Q: The target is FAD assembly factor SdhE from Phyllobacteriaceae: MQDNRATPMDDTNRRKQLIYRANHRGIKEMDIILGGFAERHVMGLDAESLDRFEAIMAEADRDLLSWFTGELPLPGHIDGPLFEAILADTLAARG

The starting nanobody, numbered sequentially, is: QVQLQESGGGLVQAGGSLRLSCAASRSKGSVLIANWYRQPPGMQRELVATIFSGGSTRYADSVKGRFTISRDRARNTVYLQMNSLKPEDTGVYYCNALMLDYYTGELEDYWGQGTQVTVSS

Predicted starting complex, target first:
Amino acid sequence: MQDNRATPMDDTNRRKQLIYRANHRGIKEMDIILGGFAERHVMGLDAESLDRFEAIMAEADRDLLSWFTGELPLPGHIDGPLFEAILADTLAARG
Amino acid sequence: QVQLQESGGGLVQAGGSLRLSCAASRSKGSVLIANWYRQPPGMQRELVATIFSGGSTRYADSVKGRFTISRDRARNTVYLQMNSLKPEDTGVYYCNALMLDYYTGELEDYWGQGTQVTVSS
């Protein structure tokens, strides 16, 4: 059986794993920003946005924080619109 | 607790300009995202403009080309330059920001108390 696409259950498990990983990063700020976004949205992201979110998740927390604060510019391989949406979501959810 | 303080509101003739400022009252931190909202008389609060830590900005359609959101990282202050003002721009303007607080090391959100903008015809 060849299948280069995730099955519905494989896709659901991937999303659940991403939510788990987002909440277990080891820096409180990243758990709040990424964990919060994942809990609210990852189950509803389309496939392209999910891939982009996973790419963000693959980055080190120290680098992510430097980009979220604007200390360093966002690198080209990270989707700017999604990165911004995560910040907007974090603020909106708090209040 | 830290609050944001808006200033620069007032009464202005249609076609005029105002510049609003939004600064933290006592605490310092990195602003990750900041918003300006407005609440017109008898209406719900609406998002007007957003600035992200990376410098990108977004605007409500009703203000595009007339309003500019900006920030001064050194003063940790966010501005809203409002040009070509219309009576429809009348309302209370609020700033709202997510900050990484230097003293606590934690993410916190803040709101200002609002500043009145009144545009007369």
């Amino acid at each position: 059986m060849q299948d280069n696409r995730a099955t519905p259950m494989d896709d659901t498990n991937r999303r659940k794993q991403l939510i788990y990983r987002a909440n277990h990063r080891g820096i409180k700020e990243m758990d709040i920003i990424l964990g919060g976004f994942a809990e609210r949205h990852v189950m509803g992201l389309d496939a392209e946005s999910l891939d982009r979110f996973e790419a963000i998740m693959a980055e080190a927390d120290r680098d992510l924080l430097s980009w979220f604060t604007g200390e360093l510019p966002l690198p080209g391989h990270i989707d700017g619109p999604l990165f911004e949406a995560i910040l907007a979501d974090t603020l909106a959810a708090r209040g | 607790q830290v609050q944001l303080q808006e200033s620069g509101g007032g009464l202005v003739q249609a076609g005029g300009s105002l510049r609003l400022s939004c600064a933290a009252s006592r605490s310092k931190g990195s602003v990750l995202i900041a918003n300006w909202y407005r609440q017109p008389p008898g209406m719900q609060r609406e998002l007007v403009a957003t600035i992200f830590s990376g410098g990108s900005t977004r605007y409500a359609d009703s203000v595009k080309g007339r309003f500019t959101i900006s920030r001064d990282r050194a003063r940790n202050t966010v501005y809203l330059q409002m040009n070509s003002l219309k009576p429809e721009d009348t309302g209370v303007y609020y700033c709202n920001a997510l900050m990484l607080d230097y003293y606590t090391g934690e993410l916190e959100d803040y709101w200002g108390q609002g500043t009145q903008v009144t545009v007369s015809s």

A: All structures and binding effects here are computed predictions rather than laboratory measurements.

Q: The first design carries S56N, N96G and E108R. Binder Ser56 hydrogen-bonds to target Glu84, Asn96 rests on target Leu91, and Glu108 grazes target Arg94. Is it predicted to bind worse than the start?

A: Yes, worse, so the start remains the baseline. Asn56 keeps the hydrogen bond, but Gly96 barely reaches Leu91, and binder Leu98 loses that contact. A hydrogen bond and a salt bridge disappear elsewhere, so the cost may be distributed.

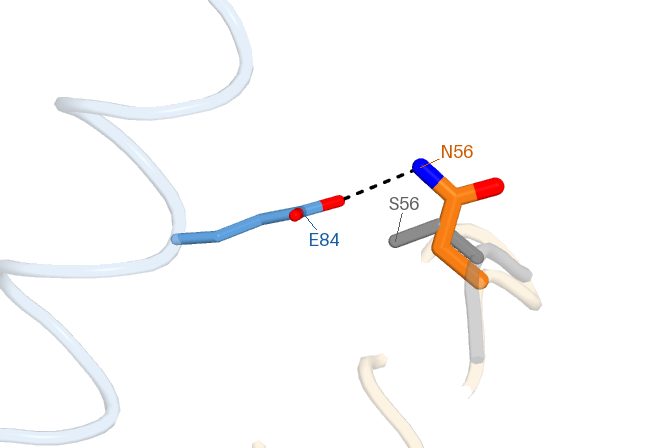
S56N beside target Glu84, with the old side chain gray, the new one orange and target residues blue. Each close-up shows one of several predicted models, with close polar atoms joined by dashes; a bond that most other predictions lack is treated as absent in the text.

Q: Next come L32I, I33R and R58N. In CDR1, Leu32 touches target Phe68, Thr69 and Leu87, and Ile33 touches Leu87, Ala88 and Leu91. CDR2's Arg58 pairs with target Glu84. Are these mutations likely to make the binder stickier?

A: No, likely far less sticky, with no reliable binding pose. Pushing arginine's charge against a hydrophobic patch is one plausible cause.

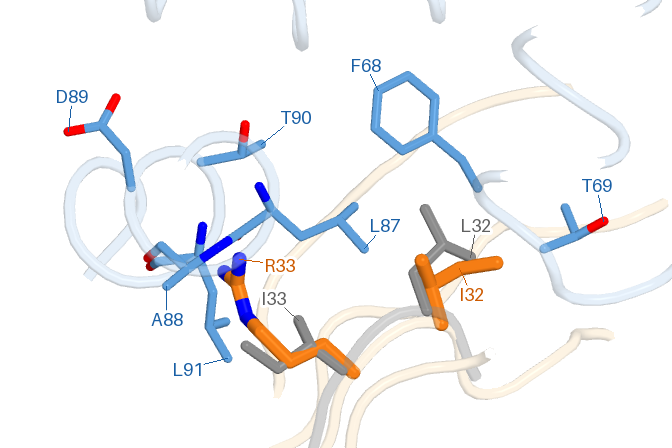
L32I and I33R overlaid on the baseline pose, near target Phe68, Leu87 and Leu91.

Q: In CDR3, Asn96 touches target Leu91, Leu98 touches Thr90 and Leu91, and Asp109 forms a salt bridge with Arg94. True or false: N96Y, L98V and D109Y weaken predicted binding.

A: True, greatly, and no convincing complex forms. Two tyrosines may crowd this helix end, while valine shortens a hydrophobic contact.

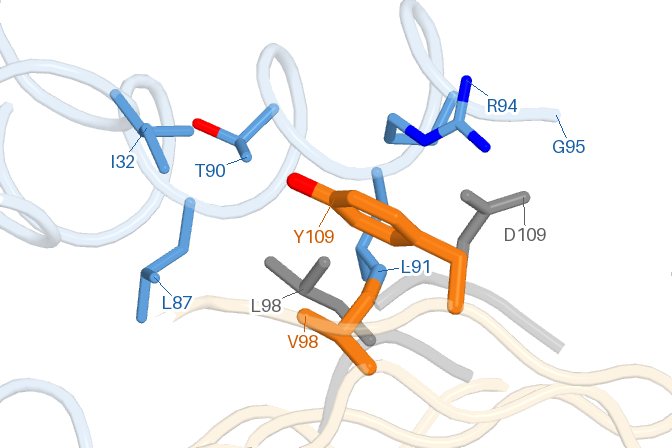
D109Y and L98V near target Thr90, Leu91 and Arg94.

Q: Take S30A, I33L and D109Q. Ser30 touches target Thr69, Ile33 covers the Leu87 patch, and Asp109 pairs with Arg94. Is this design predicted to bind worse?

A: No, better, and all three mutations enter the baseline. Ala30 and Leu33 keep their predecessors' partners. Gln109 trades the salt bridge for packing and backbone hydrogen bonds with target Leu91 and Arg94. A longer, neutral amide may suit the helix end, though its share of the gain isn't isolated.

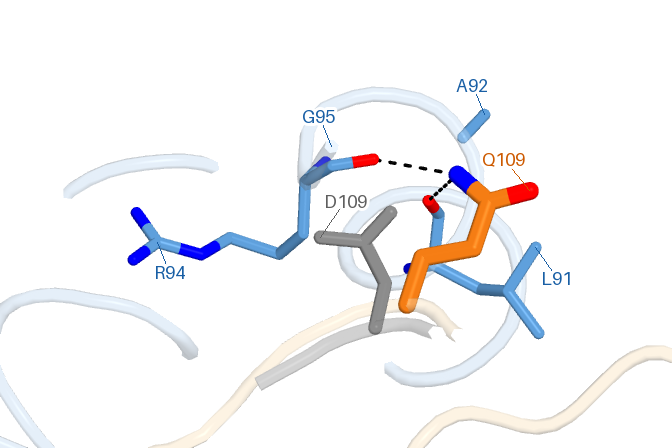
D109Q beside target Leu91 and Arg94.

Q: Now A30I, L98T and L107M. Ala30 meets target Thr69, and Leu98 meets Thr90, Leu91 and Arg94. Leu107 lies on target Ile32 and Ile33, its backbone bonding to Arg94. Is stickier binding likely?

A: No, likely much less sticky, and the pose becomes uncertain. Small, polar threonine may cover Leu91 poorly.

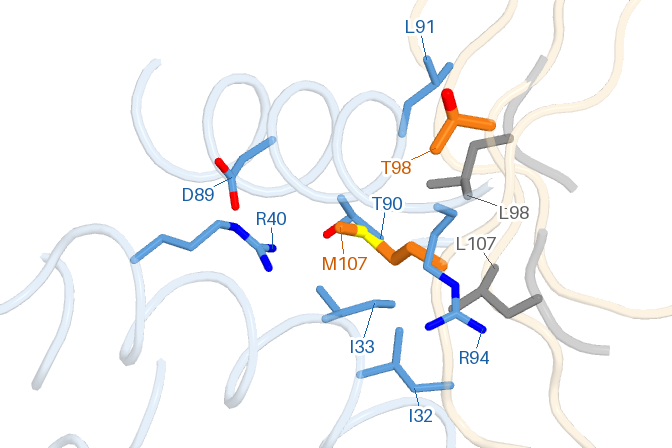
L107M and L98T overlaid on the baseline pose, near target Ile32, Leu91 and Arg94.

Q: N96P, L98I and L107H alter those same two leucines, plus Asn96, which now only grazes target Leu91. True or false: predicted binding weakens.

A: True, sharply, with no dependable pose. Proline could distort the base of CDR3, and histidine brings polarity to the target's isoleucines.

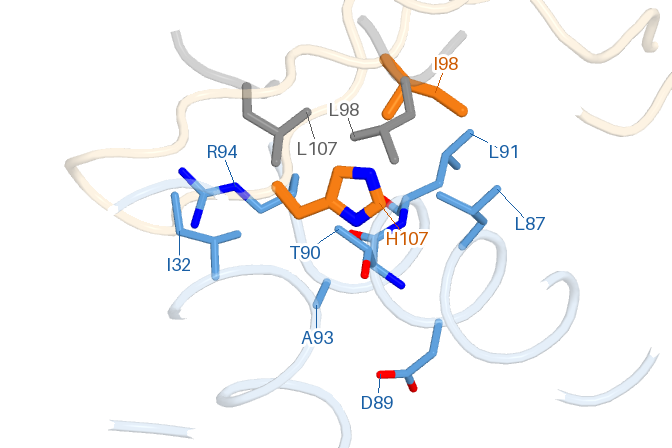
L107H and L98I overlaid on the baseline pose, near target Ile32, Leu91 and Arg94.

Q: Consider L32N, N35L and S53L. Leu32 contacts target Phe68, Thr69 and Leu87, and Asn35 skims Leu91. Ser53 bonds to the target's Phe68 backbone and touches Thr69. Is predicted binding worse?

A: Yes, far worse, without a credible pose. Replacing Leu32's hydrophobic surface with an amide is a reasonable suspect.

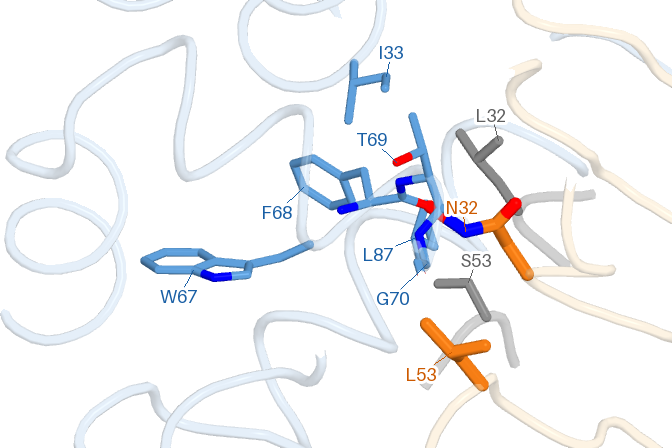
S53L and L32N near target Phe68, Thr69 and Leu87.

Q: What about S53F, L100H and Y102H? Ser53 holds the target's Phe68 backbone, Leu100 leans on Glu29, and Tyr102 brushes Thr69. Is the binder likely stickier?

A: No, likely unchanged, so the baseline stays. Phe53 loses the hydrogen bond and His102 has no steady partner. His100 bonds to target Glu29 and reaches Leu65, which may compensate.

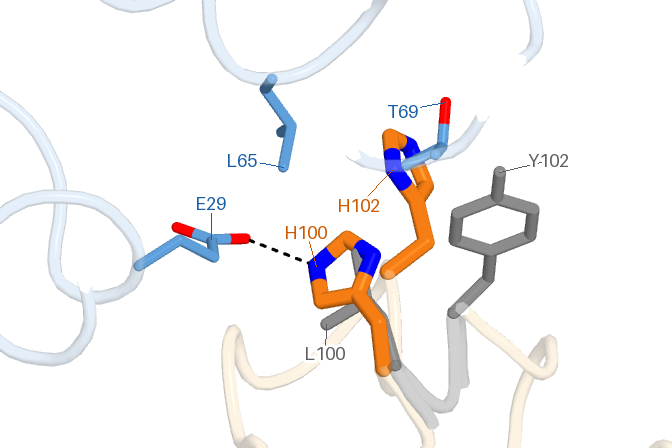
L100H and Y102H near target Glu29, Leu65 and Thr69.

Q: Next are M99L, L107V and E108D. Met99 has no steady partner, Leu107 covers target Ile32 and Ile33, and Glu108 now pairs with Arg94. True or false: predicted binding weakens.

A: False, it strengthens, and all three join the baseline. Val107 keeps its predecessor's contacts and adds target Glu29, Asp108 retains the salt bridge, and Leu99 has no steady contact. Shorter side chains may seat CDR3 more snugly, since binder Leu98 and Tyr102 also gain contacts.

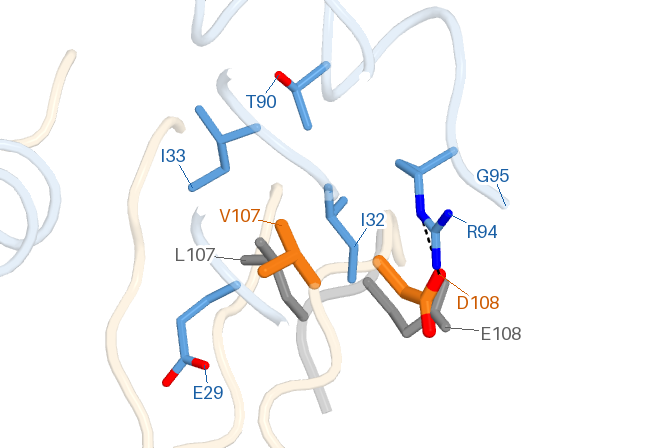
L107V and E108D near target Glu29, Ile32, Ile33 and Arg94.

Q: Now L32F, F52Y and S56T. Leu32 touches target Thr69 and Leu87, while Phe52 rests against Glu84 and Ser56 bonds to it. Is predicted binding worse?

A: Yes, much worse, and no trustworthy pose emerges. The larger side chains at 32 and 52 may not fit.

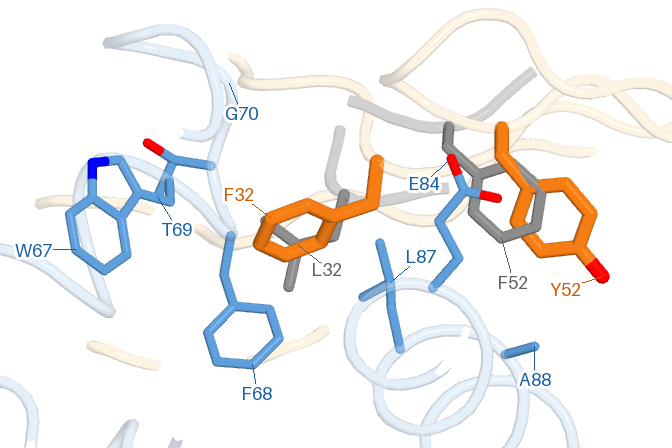
L32F and F52Y near target Thr69, Glu84 and Leu87.

Q: Take S53L, L100T and G105N. Ser53 bonds to target Phe68, Leu100 touches Glu29, and Gly105 skims Lys28, Glu29 and Ile32. Is stickier binding likely?

A: No, likely about the same, and the baseline holds. Leu53 and Thr100 make only glancing contact, perhaps offset by Asn105 settling against target Lys28 and Glu29. Since S53L is tolerated here, its earlier companions, L32N and N35L, look more suspect.

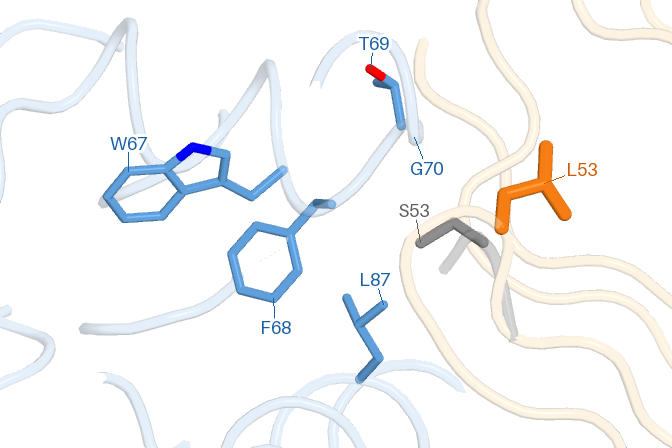
S53L near target Phe68, Thr69 and Gly70.

Q: Then L98W, G105T and E106Y. Leu98 covers target Leu87, Thr90 and Leu91, Gly105 lies near Lys28, and Glu106 pairs with Lys28 and Arg94. True or false: predicted binding weakens.

A: True, drastically, with no settled pose. Tryptophan may overfill leucine's place, and tyrosine cannot form either salt bridge.

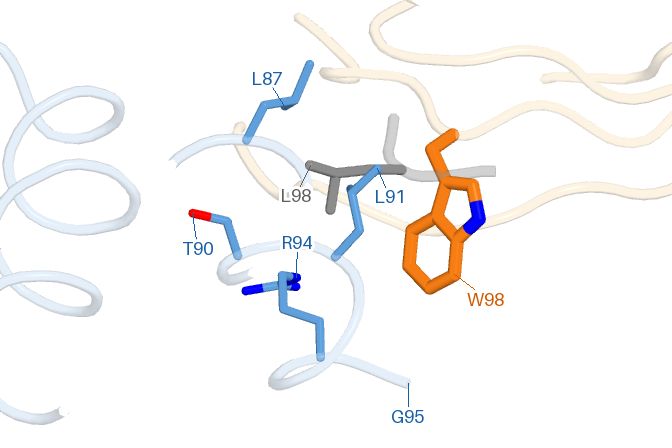
L98W near target Leu87, Thr90 and Leu91.

Q: Consider L33Y, F52N and Q109Y. Leu33 covers target Leu87, Ala88 and Leu91, Phe52 meets Glu84, and Gln109 bonds to the Leu91 and Arg94 backbones. Is predicted binding worse?

A: Yes, far worse, and the placement is unreliable. Tyrosines may crowd Leu91, while Asn52 gives up an aromatic surface.

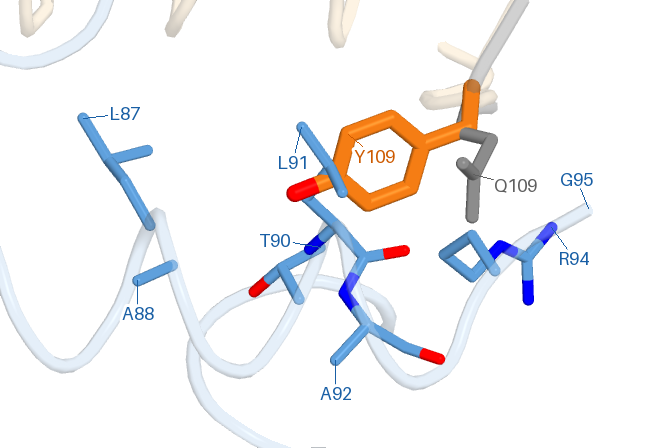
Q109Y overlaid on the baseline pose, near target Leu91 and Arg94.

Q: What of S53N, L100A and G105Y? Ser53 bonds to target Phe68, Leu100 touches Glu29, and Gly105 grazes Lys28 and Glu29. Is the binder likely stickier?

A: No, likely less sticky. Asn53 bonds to the target's Phe68 and Thr69 backbones, and Tyr105 lies against Lys28 and Glu29. However, Ala100 loses its contact, and binder Leu98 and Tyr102 each lose one. Looser CDR3 packing may outweigh the gains.

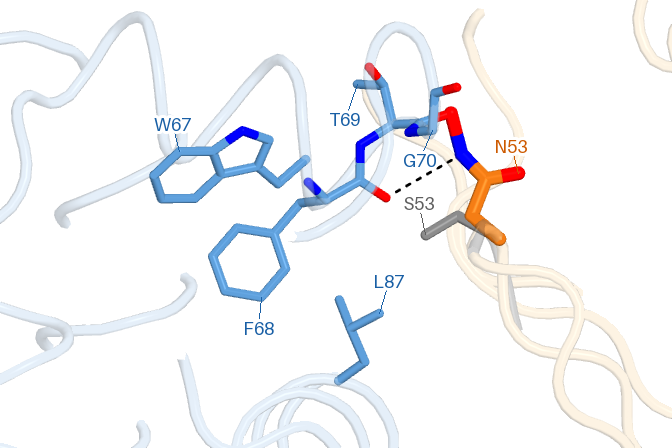
S53N near target Phe68, Thr69 and Gly70.

Q: Now S53D, T104L and E106Y. Ser53 bonds to target Phe68, Thr104 brushes Lys28, and Glu106 bridges Lys28 and Arg94. True or false: predicted binding weakens.

A: True, severely, leaving no believable pose. Aspartate may repel the target's backbone carbonyls, and position 106 again loses its charge.

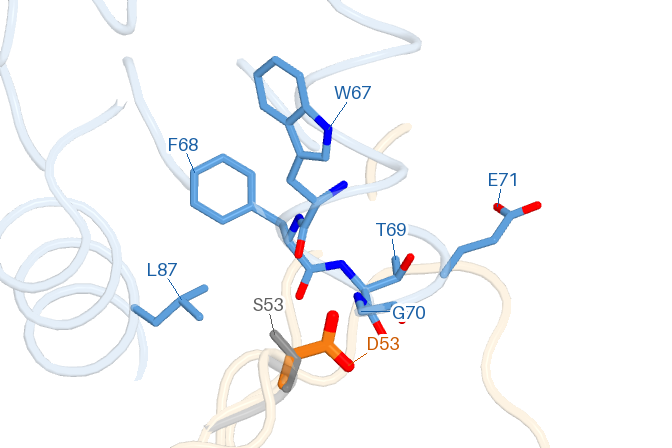
S53D overlaid on the baseline pose, near target Phe68, Thr69 and Gly70.

Q: Next come S56T, R58K and E106D. Ser56 and Arg58 both engage target Glu84, and Glu106 pairs with Lys28 and Arg94. Is predicted binding worse?

A: No, comparable, and the baseline stays. Thr56 keeps its hydrogen bond, Lys58 loses Glu84, and Asp106 pairs only with Lys28. The two lost salt bridges appear dispensable in this combination.

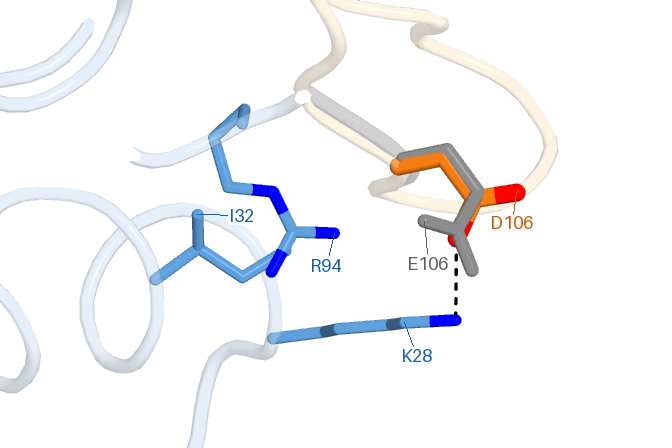
E106D near target Lys28 and Arg94.

Q: Take S53D, E106D and D108F. Ser53 bonds to target Phe68, Glu106 pairs with Lys28 and Arg94, and Asp108 pairs with Arg94. Is stickier binding likely?

A: No, likely far less sticky, with no reliable pose. E106D is tolerated in the previous design, so suspicion falls on Asp53, or on removing both acidic partners of Arg94.

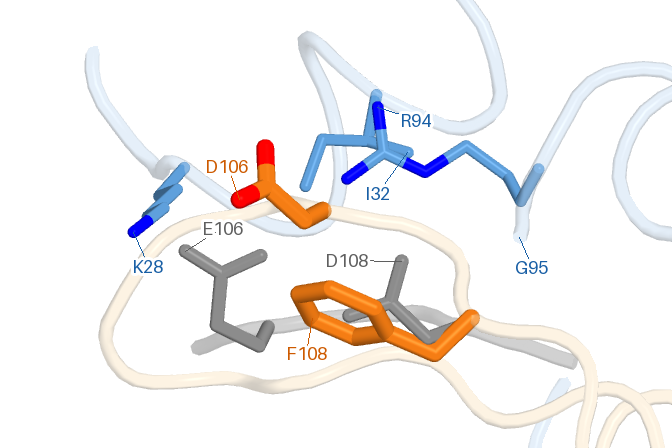
E106D and D108F overlaid on the baseline pose, near target Lys28 and Arg94.

Q: Consider F52N, L100F and V107T. Phe52 meets target Glu84, Leu100 meets Glu29, and Val107 covers Glu29, Ile32 and Ile33. True or false: predicted binding weakens.

A: True, greatly, and no pose is convincing. Threonine's hydroxyl may suit the target's isoleucines poorly, though F52N could also be responsible.

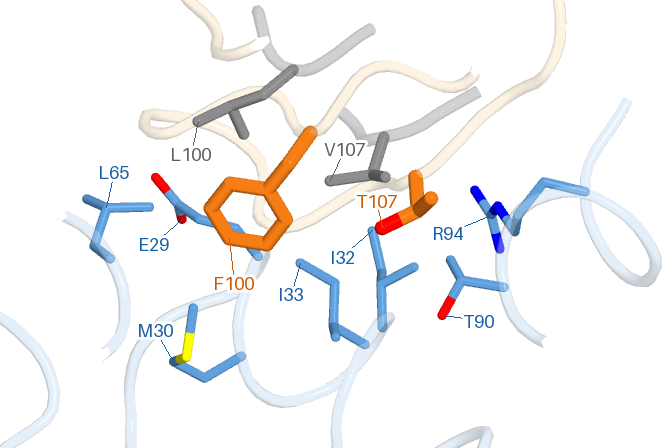
L100F and V107T overlaid on the baseline pose, near target Glu29, Ile32 and Ile33.

Q: Which design comes out best, and what does this target want?

A: The best carries S30A, I33L, M99L, L107V, E108D and D109Q, with a confidently modelled interface and better predicted binding than the start: QVQLQESGGGLVQAGGSLRLSCAASRSKGAVLLANWYRQPPGMQRELVATIFSGGSTRYADSVKGRFTISRDRARNTVYLQMNSLKPEDTGVYYCNALLLDYYTGEVDQYWGQGTQVTVSS

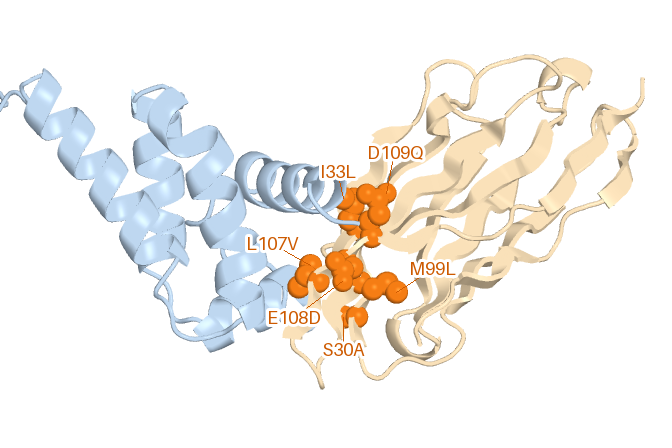
The final complex, target pale blue and binder pale orange, with mutated side chains as orange spheres.

The predictions favor leucines at binder positions 32, 33 and 98 over the target's Leu87–Leu91 patch, and valine at 107 against target Ile32 and Ile33. They favor Phe52 and a small hydrogen-bonding residue at 56 beside target Glu84. Around target Lys28 and Arg94, they favor acids at 106 and 108, with glutamine at 109 bonding to the backbone. Positions 53, 58 and 100 tolerate some variation.

The predictions disfavor replacing Leu32, Phe52 or Leu98, and placing arginine or tyrosine at 33, polar residues at 107, aspartate at 53, or tyrosine at 106 or 109. Because mutations always come in groups, each single-position preference remains an inference.